Client: The target is a bacterial protein of the DUF6228 family, a family named for a domain of unknown function, and the sequence may be only one domain of it. The binder is a 64-residue minibinder.
Target sequence: MVEEDKTSPAVHVGGGRPRAIKLCFHRLTRSFPEEQDDSMRDFLVTAHSEAVQIEVTVRPWAGDGLDVFLAELAEEFRGWNGARIWRSLERDLTLSAEHAGSHVQLTWGLHDRLPDDEWHFEATTDHAPGEAMRNLAIEMRTFLESEPLE
Starting binder sequence: IRIYNIDDLFKKDSDAPASMILSIPDGDGDEVELGFDEDGDFVWSSVDPETARAALEDFLARFR

Predicted complex (target, then binder):
């Protein structure tokens, strides 16, 4: 039945350890609230631990296909050669995926907004091929299709 | 970008593979990279740790 708690739409990646940094995809909002175009969204990606908080806004999001990208990786659970690359429209968020045999390594990049582009942060997370990747893809799709905040 | 306690990033060395990398400018047009493991413990930097820390402090002072 209804088992999913959706009090605040979010996706959490990594961070199972007490001091570990974790990534949170959250706070989906409308990119242009004064316009009638409701197809574009912004959202936050926050890398957080007790020592650090690194945050970017991914904007505009116009269905750039992160959820589809993840779903396609999940379908190729047997593996692929090299890196598969995805990036948001403005490159605020990037994702590089490599299949390392027994697991998929995802490297998430959070980037300083253009034109400044002075810093970036990368975090690599490991996922079992297949089910874990599929669950991540489903969670991301659910977030990206959720009702934007006001 | 916010770092609440920069000392915590450098307080313990780790033998584990780095799973997090922060890249910042060094002021000379090059980049300084700092690697941390899954627990956030310092693993390596592209320059010596004292230089990496100084670069980070200088960068944060300019950030905003």
């Amino acid at each position: 039945m209804v088992e999913e708690d959706k009090t605040s739409p979010a996706v959490h990646v990594g961070g199972g350890r007490p001091r570990a940094i974790k990534l949170c995809f959250h706070r989906l909002t409308r990119s242009f609230p004064e316009e009638q175009d409701d197809s574009m969204r912004d959202f936050l990606v926050t890398a957080h631990s007790e020592a650090v908080q690194i945050e970017v806004t991914v904007r505009p999001w116009a269905g750039d296909g992160l959820d589809v990208f993840l779903a396609e990786l999940a379908e190729e659970f047997r593996g692929w050669n090299g890196a598969r690359i995805w990036r948001s429209l403005e490159r605020d968020l990037t994702l590089s995926a490599e299949h390392a045999g027994s697991h998929v390594q995802l490297t998430w990049g959070l980037h300083d907004r253009l034109p400044d582009d002075e810093w970036h942060f990368e975090a690599t997370t490991d996922h079992a091929p297949g089910e874990a990747m599929r669950n991540l893809a489903i969670e991301m799709r659910t977030f990206l299709e959720s009702e934007p905040l006001e | 970008i916010r770092i609440y306690n920069i000392d915590d990033l450098f307080k313990k060395d780790s033998d584990a593979p780095a799973s997090m990398i922060l890249s910042i400018p060094d002021g000379d047009g090059d980049e300084v990279e700092l690697g941390f493991d899954e627990d956030g413990d310092f693993v390596w930097s592209s320059v010596d740790p004292e230089t990496a820390r100084a670069a980070l402090e200088d960068f944060l002072a300019r950030f905003r």
What does the site look like, and how does the binder sit on it?

Consultant: The site is built mainly from two stretches of target strand, Val52 to Ile54 and Trp119 to Thr124, flanked by loop residues Arg17 to Ile21, Glu50, Ala51 and Glu118. It offers greasy surface at Ile21, Ile54, Trp119 and Phe121, and charge at Arg17, Arg19 and Glu118. The binder's first strand, around Ser19 to Pro25, runs along target residues 118 to 124, with backbone hydrogen bonds from binder Ser19, Ile21 and Ser23 to target Thr124, Glu122 and His120. Its N-terminal segment lies along target residues 51 to 54. Binder Glu38, Asp39 and Asp41 face the two arginines, while Phe59 and Arg62 on the second helix reach Trp119 and Glu118. The structures and the verdicts on binding are all computed, with no laboratory measurement behind them.

Client: The first mutant is Asn5Gln/Phe59Gln. What do those residues do, and how does it fare?

Consultant: In the parent sequence, Asn5 only grazes target Ala51, while Phe59 rests against target Trp119. The double mutant is predicted to destabilize the complex severely, so the parent sequence stays. The model no longer places the binder reliably, so there are no new contacts to read. Swapping an aromatic ring for a polar amide beside Trp119 probably hurts, but the pair doesn't show how much each substitution contributes.

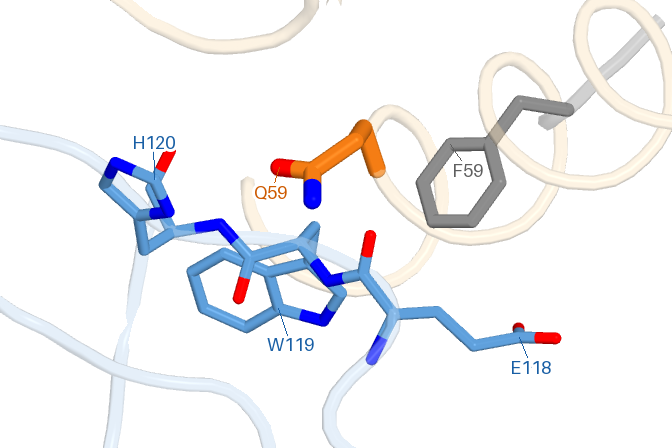
Phe59Gln laid onto the parent's pose, with the old side chain gray, the new one orange and target residues Glu118, Trp119 and His120 blue. Each close-up shows one of several predicted models, with close polar atoms joined by dashes; the text counts only contacts that most of the models share.

Client: Next is Met20Ile/Arg62His. One substitution is on the first strand, the other on the second helix.

Consultant: Met20 touches target Ile21, Phe121 and Ala123, and Arg62 forms a salt bridge with target Glu118. Predicted binding is essentially unchanged, and the parent sequence is kept. Ile20 holds all three of Met20's contacts, as one nonpolar side chain replacing another plausibly would. His62 has no steady contact with the target, so the lost salt bridge carries no visible net cost in this pairing.

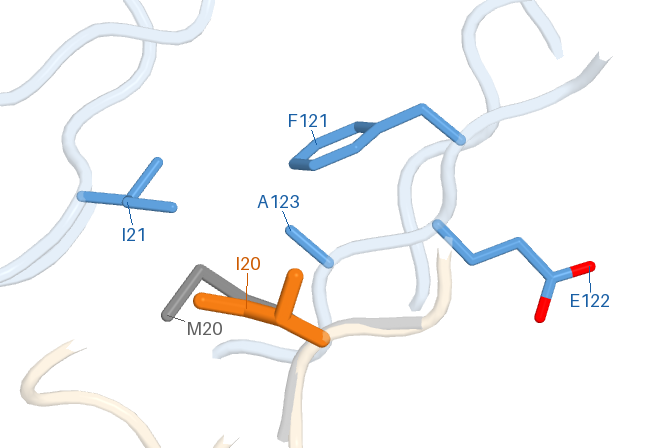
Met20Ile beside target residues Ile21, Phe121, Glu122 and Ala123.

Client: What about Leu22Arg/Phe63Val?

Consultant: Leu22 sits against target Phe121, and Phe63 lightly touches target Trp119. This mutant is strongly disfavored by the calculation and isn't carried forward. No dependable placement on the target comes out of the model. A charged side chain facing Phe121 is a likely problem, though the loss of Phe63's ring could also contribute.

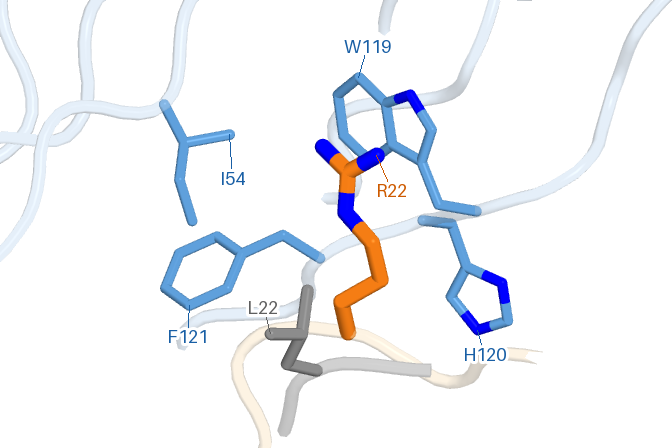
Leu22Arg laid onto the parent's pose, near target residues Ile54, Trp119, His120 and Phe121.

Client: Phe59 comes up again, this time alone, as Phe59Leu. Does a greasy but non-aromatic side chain serve there?

Consultant: The residue to replace is the one resting on target Trp119. Predicted binding is weaker, and the parent sequence remains. Leu59 still touches Trp119 and adds target Glu118, and binder Ser23 gains a hydrogen bond to target His120. Contact alone therefore doesn't settle the matter; the likely loss is the aromatic ring beside Trp119.

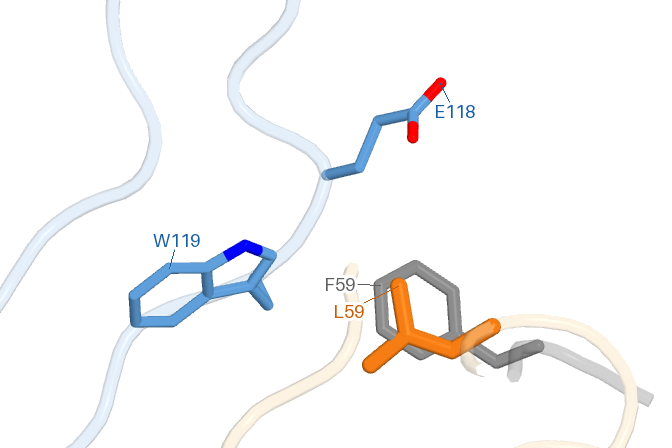
Phe59Leu beside target residues Glu118 and Trp119.

Client: And Ser19Trp/Phe59Met?

Consultant: Ser19 makes a backbone hydrogen bond with target Thr124, and Phe59 has its usual place on Trp119. The modelled interface deteriorates, so this mutant is dropped. Trp19 keeps the backbone bond and also covers Thr124 and Asp126 of the target; Met59 still touches Trp119, and Ser23 again gains a bond to His120. Meanwhile, binder Tyr4 loses its contact with target Val52. Losing the ring at position 59 may again matter, but the bulky Trp19 can't be excluded as the cause.

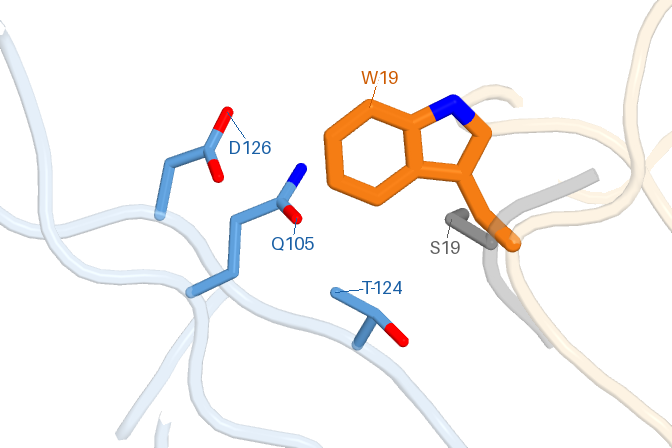
Ser19Trp beside target residues Gln105, Thr124 and Asp126.

Client: Then Tyr4His/Ile21Gly, one in the N-terminal segment and one on the first strand.

Consultant: Tyr4 is well connected: it makes a backbone hydrogen bond with target Ala51, touches Ala51, Val52 and Gln53, and has a further hydrogen bond to Gln53. Ile21 contributes a backbone bond with target Glu122. The predicted loss of binding is large, and the parent sequence stands. The binder has no trustworthy position in this model. Giving up Tyr4's large aromatic side chain is a plausible cause, but glycine at 21 changes at the same time.

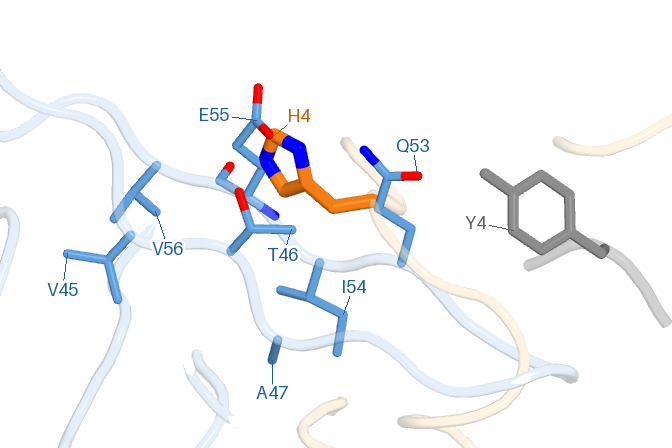
Tyr4His laid onto the parent's pose, near target residues Val45 to Ala47 and Gln53 to Val56.

Client: Met20Gln comes by itself. Is a polar side chain of similar length acceptable?

Consultant: Met20 lies among target Ile21, Phe121 and Ala123. The substitution is predicted to destabilize the complex heavily, and it isn't kept. The model loses its firm hold on where the binder sits. With a single change, the effect belongs to position 20: a polar amide probably suits these nonpolar neighbors poorly, whereas isoleucine, in its pairing, leaves the prediction level.

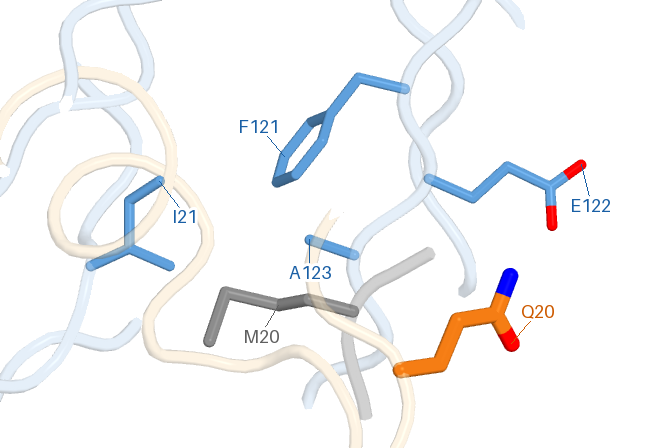
Met20Gln laid onto the parent's pose, near target residues Ile21, Phe121, Glu122 and Ala123.

Client: Ile1Val trims the first residue slightly. What changes?

Consultant: Ile1 touches target Ile54. The modelled interaction gets stronger, and Val1 joins the parent sequence. Val1 keeps Ile54 and also meets target Trp119. That extra nonpolar contact is a reasonable explanation for the gain.

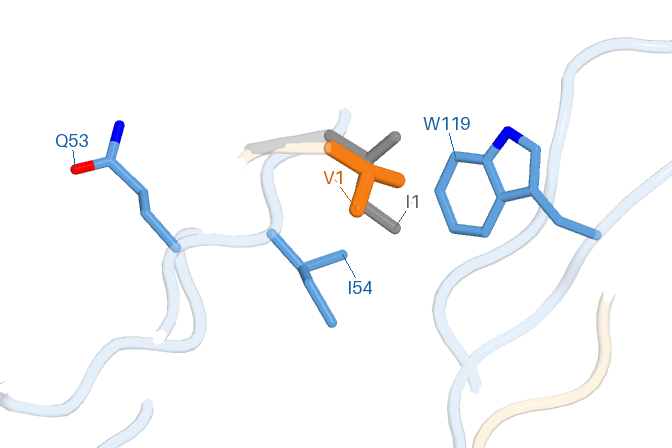
Ile1Val beside target residues Gln53, Ile54 and Trp119.

Client: On that new parent, how does Arg2Lys/Ile24Phe do?

Consultant: Arg2 makes a backbone hydrogen bond with target Gln53, and Ile24 brushes target Glu118 and Trp119. The pair is favored by the calculation, so both substitutions are carried forward. The listed contacts are the same for Lys2 and Phe24 as for the residues they replace, so they don't explain the improvement or say which change brings it.

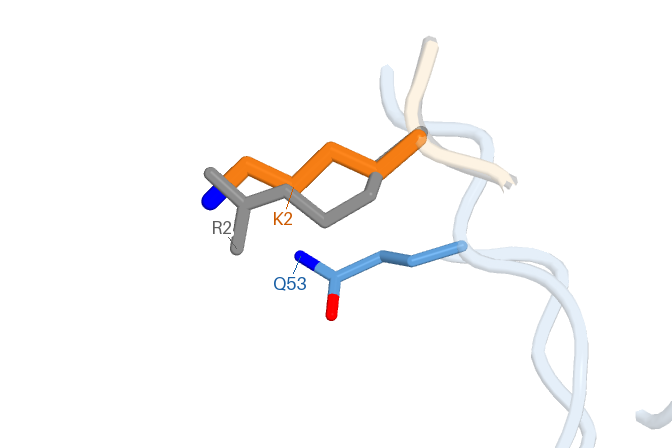
Arg2Lys beside target residue Gln53.

Client: Now Leu9Val/Pro25Ser.

Consultant: Leu9, on the first helix, lightly touches target Ala51 and Val52, and Pro25 sits against target Glu118. Predicted binding is weaker here, and the parent sequence is retained. Val9 reaches only Ala51. Ser25 trades its side-chain contact for a backbone hydrogen bond with Glu118, and binder Phe24 settles more fully on Trp119. Those gains evidently don't compensate, perhaps because both new side chains are smaller and cover less.

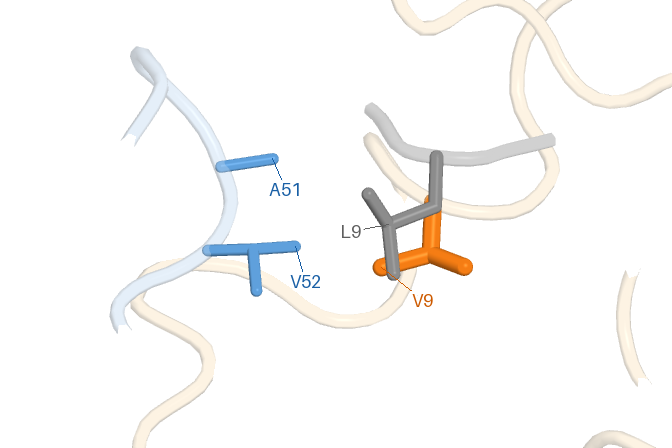
Leu9Val beside target residues Ala51 and Val52.

Client: Asp39Leu/Gly40Leu puts two greasy residues near the target's arginines. What happens?

Consultant: Asp39 forms a salt bridge with target Arg17 and rests against it, while Gly40 just grazes target Arg19. The modelled interface deteriorates sharply, and neither leucine is kept. No reliable arrangement of the complex emerges. Removing a negative charge opposite Arg17 is a likely part of the cost, with the bulk added at 40 as a second suspect.

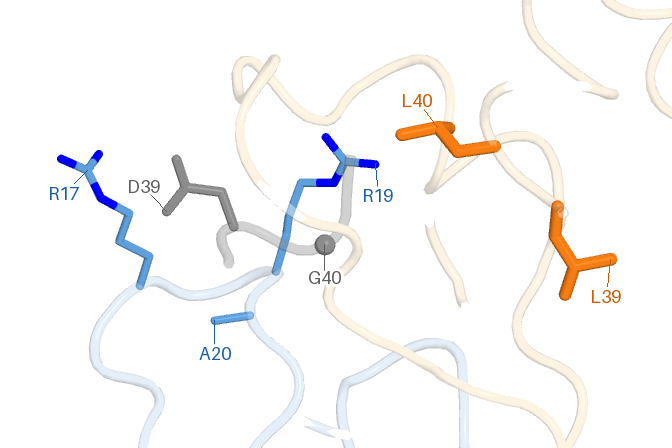
Asp39Leu and Gly40Leu laid onto the parent's pose, near target residues Arg17, Arg19 and Ala20.

Client: What of Val1Met/Ile21Arg?

Consultant: Val1 touches target Ile54 and Trp119, and Ile21 holds its backbone hydrogen bond with target Glu122. This mutant is predicted to stabilize the complex, and both substitutions enter the parent sequence. Met1 meets the same two residues, and Arg21 keeps the same backbone bond. The contacts therefore don't account for the gain, which can't be divided between the two.

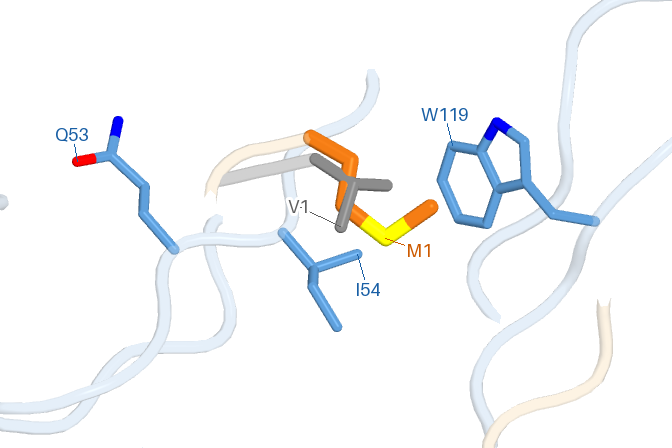
Val1Met beside target residues Gln53, Ile54 and Trp119.

Client: Ser19Ala/Met20Ile returns to the first strand.

Consultant: Ser19 bonds through its backbone to target Thr124, and Met20 touches Ile21, Phe121 and Ala123. The calculation sees no real difference, so the parent sequence stays as it is. Ala19 keeps the backbone bond, which doesn't depend on the serine side chain. Ile20 holds Ile21 and Phe121 but lets go of Ala123, apparently at little cost while the residue remains nonpolar.

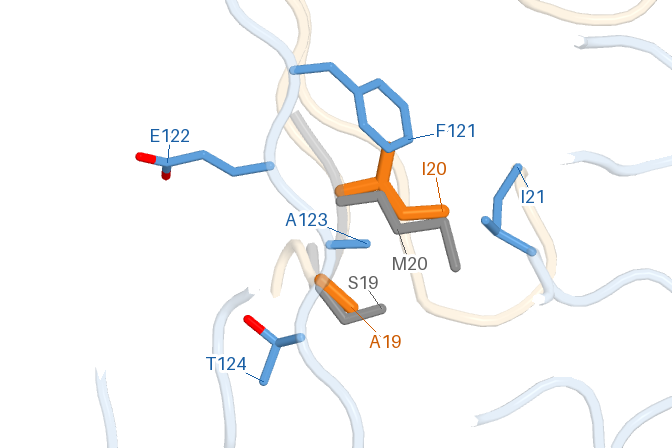
Ser19Ala and Met20Ile beside target residues Ile21, Phe121, Glu122, Ala123 and Thr124.

Client: Asp8Phe/Arg21Ser?

Consultant: Asp8 barely reaches target Ala51, and Arg21 pairs with Glu122 through its backbone. The mutant is predicted to bind far more weakly, and it is set aside. The model gives no settled pose. The parent's contacts are too slight at position 8, and too dependent on backbone at 21, to explain such a large drop or assign it to one change.

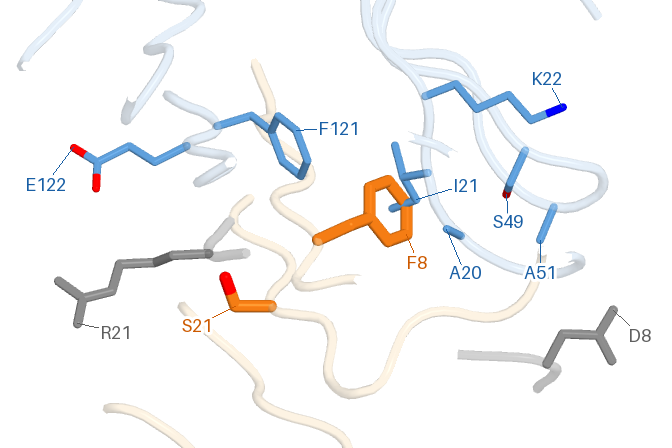
Asp8Phe and Arg21Ser laid onto the parent's pose, near target residues including Ala20 to Lys22, Ala51, Phe121 and Glu122.

Client: Leu9Ala/Ser23Tyr takes bulk from the helix and adds it to the strand.

Consultant: Leu9 grazes target Val52, while Ser23 touches target His120 and makes a backbone hydrogen bond with it. The modelled interaction gets weaker, so the parent sequence holds. Tyr23 keeps His120 and adds Glu122, but Ala9 has no steady target contact. Elsewhere, Tyr4 loses both its contact with Gln53 and its hydrogen bond to it, and Asp39 no longer rests against Arg17. Those losses plausibly outweigh what Tyr23 adds, though which substitution causes them is unclear.

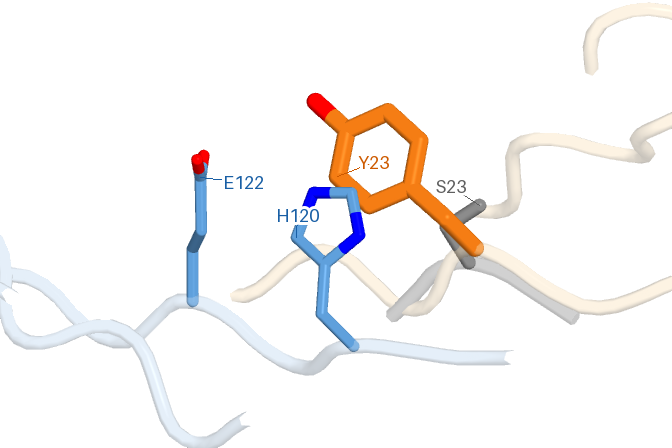
Ser23Tyr beside target residues His120 and Glu122.

Client: And Phe24Leu/Asp39Tyr?

Consultant: Phe24 lightly touches Glu118 and Trp119, and Asp39 has its salt bridge with Arg17. The pair is disfavored by the calculation and goes no further. Leu24 keeps the same light contacts. Tyr39 still touches Arg17, but the salt bridge is gone, and an uncharged ring probably doesn't replace it. The loss of Phe24's ring may also count.

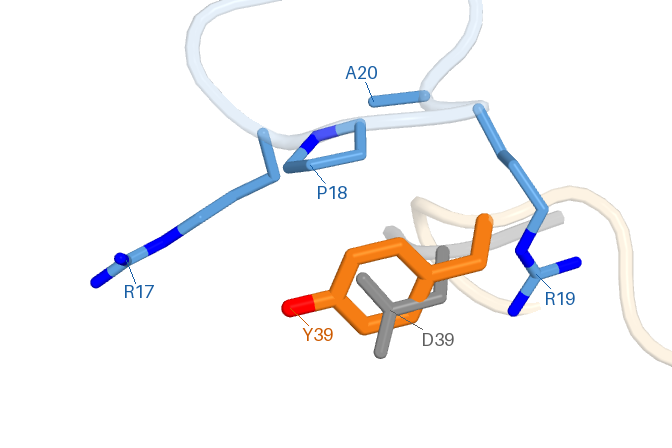
Asp39Tyr beside target residues Arg17 to Ala20.

Client: Asp39 changes once more in Ile3Thr/Asp39Leu.

Consultant: Ile3 lightly touches target Ala51, and Asp39 plays the same part as before. Predicted binding falls steeply, and the parent sequence is unchanged. Thr3 brushes Ala51 and Val52, Lys2 gains contact with Gln53, and Leu39 still touches Arg17, but without the salt bridge. The missing charge is again a likely contributor, although Thr3 may share the blame.

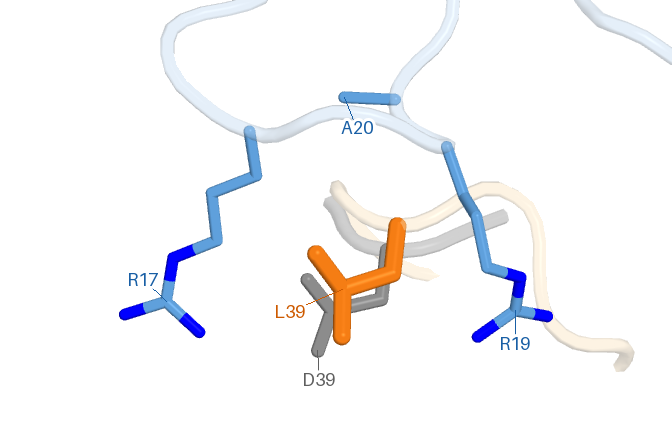
Asp39Leu beside target residues Arg17, Arg19 and Ala20.

Client: Asn5Val is a single substitution at a residue that seems marginal.

Consultant: Asn5 does no more than graze target Ala51. Even so, the mutant is predicted to destabilize the complex greatly, and Asn5 stays. Val5 makes the same faint contact, but its neighbors move: Met1 leaves Ile54 for Val56, Lys2's backbone bond passes from Gln53 to Glu55, Ile3 takes up Ile54, and Tyr4 loses its backbone bond with Ala51. The N-terminal segment appears to slip along the target strand, so Asn5 probably matters for how that segment is held rather than for its own contact.

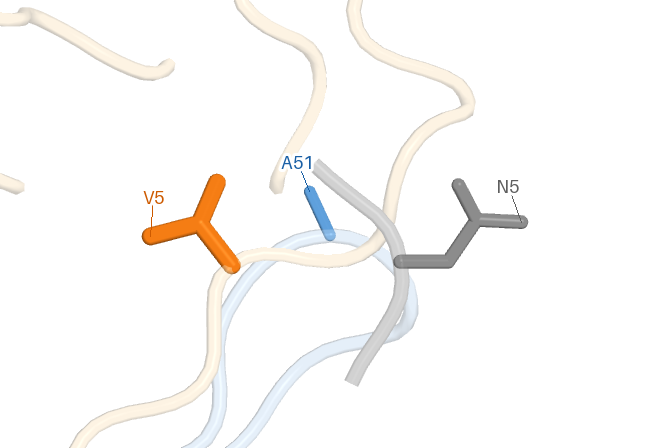
Asn5Val near target residue Ala51, with the old binder laid onto the new pose.

Client: How does Met1Phe/Pro25Leu compare?

Consultant: Met1 touches Ile54 and Trp119, and Pro25 sits against Glu118. The modelled interface deteriorates, and the parent sequence is kept. Phe1 meets the same two residues, while Leu25 keeps Glu118 and adds a backbone hydrogen bond with it. Nothing in these contacts explains the decline.

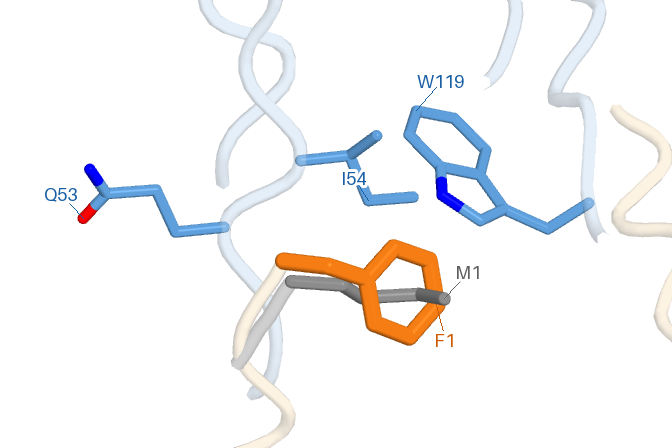
Met1Phe beside target residues Gln53, Ile54 and Trp119.

Client: Which design stands at the end, and how does it differ from the start?

Consultant: The best design is the Val1Met/Ile21Arg mutant. Relative to the starting binder, it carries Ile1Met, Arg2Lys, Ile21Arg and Ile24Phe, and its predicted binding is far stronger.
Final binder sequence: MKIYNIDDLFKKDSDAPASMRLSFPDGDGDEVELGFDEDGDFVWSSVDPETARAALEDFLARFR

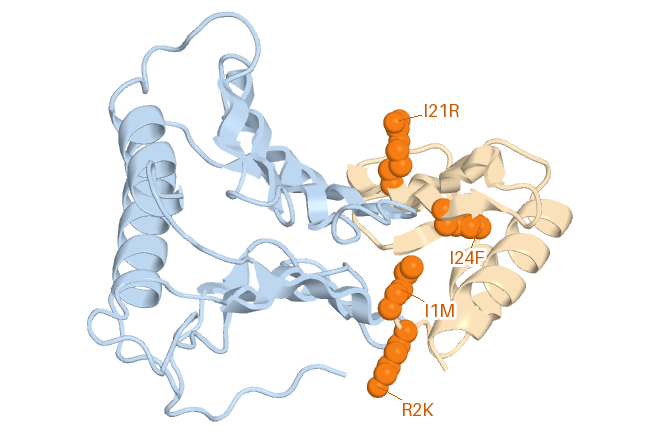
The whole final complex, with the target pale blue, the binder pale orange and the side chains that differ from the start shown as orange spheres.

Client: What does this target want from a binder?

Consultant: The predictions favor a nonpolar side chain at binder position 20, against target Ile21, Phe121 and Ala123: methionine and isoleucine both serve, while glutamine alone costs a great deal. Position 59 favors phenylalanine against Trp119, since leucine alone is weaker. Position 1 favors a modest nonpolar residue reaching Ile54 and Trp119. Valine improves on isoleucine by itself; methionine's advantage and phenylalanine's disadvantage are less certain, because each arrives with a partner.

Opposite Arg17, the predictions favor keeping Asp39: every uncharged replacement loses, though always alongside another change. Glu38 and Asp41 also pair with the target's arginines but go untested. The salt bridge from Arg62 to Glu118 looks more dispensable.

Asn5 is worth keeping despite its faint contact, because valine alone disturbs the whole N-terminal segment. Tyr4 and Leu22 look important too, on the less certain evidence of double mutants. Along the first strand, the backbone bonds at 19, 21 and 23 tie the binder to the target's edge, and alanine is tolerated at 19.

What to avoid, then, is polarity or charge facing Phe121, loss of the ring over Trp119, and loss of negative charge near Arg17. Added contacts are no guarantee either: several mutants gain some and are still predicted to bind less well.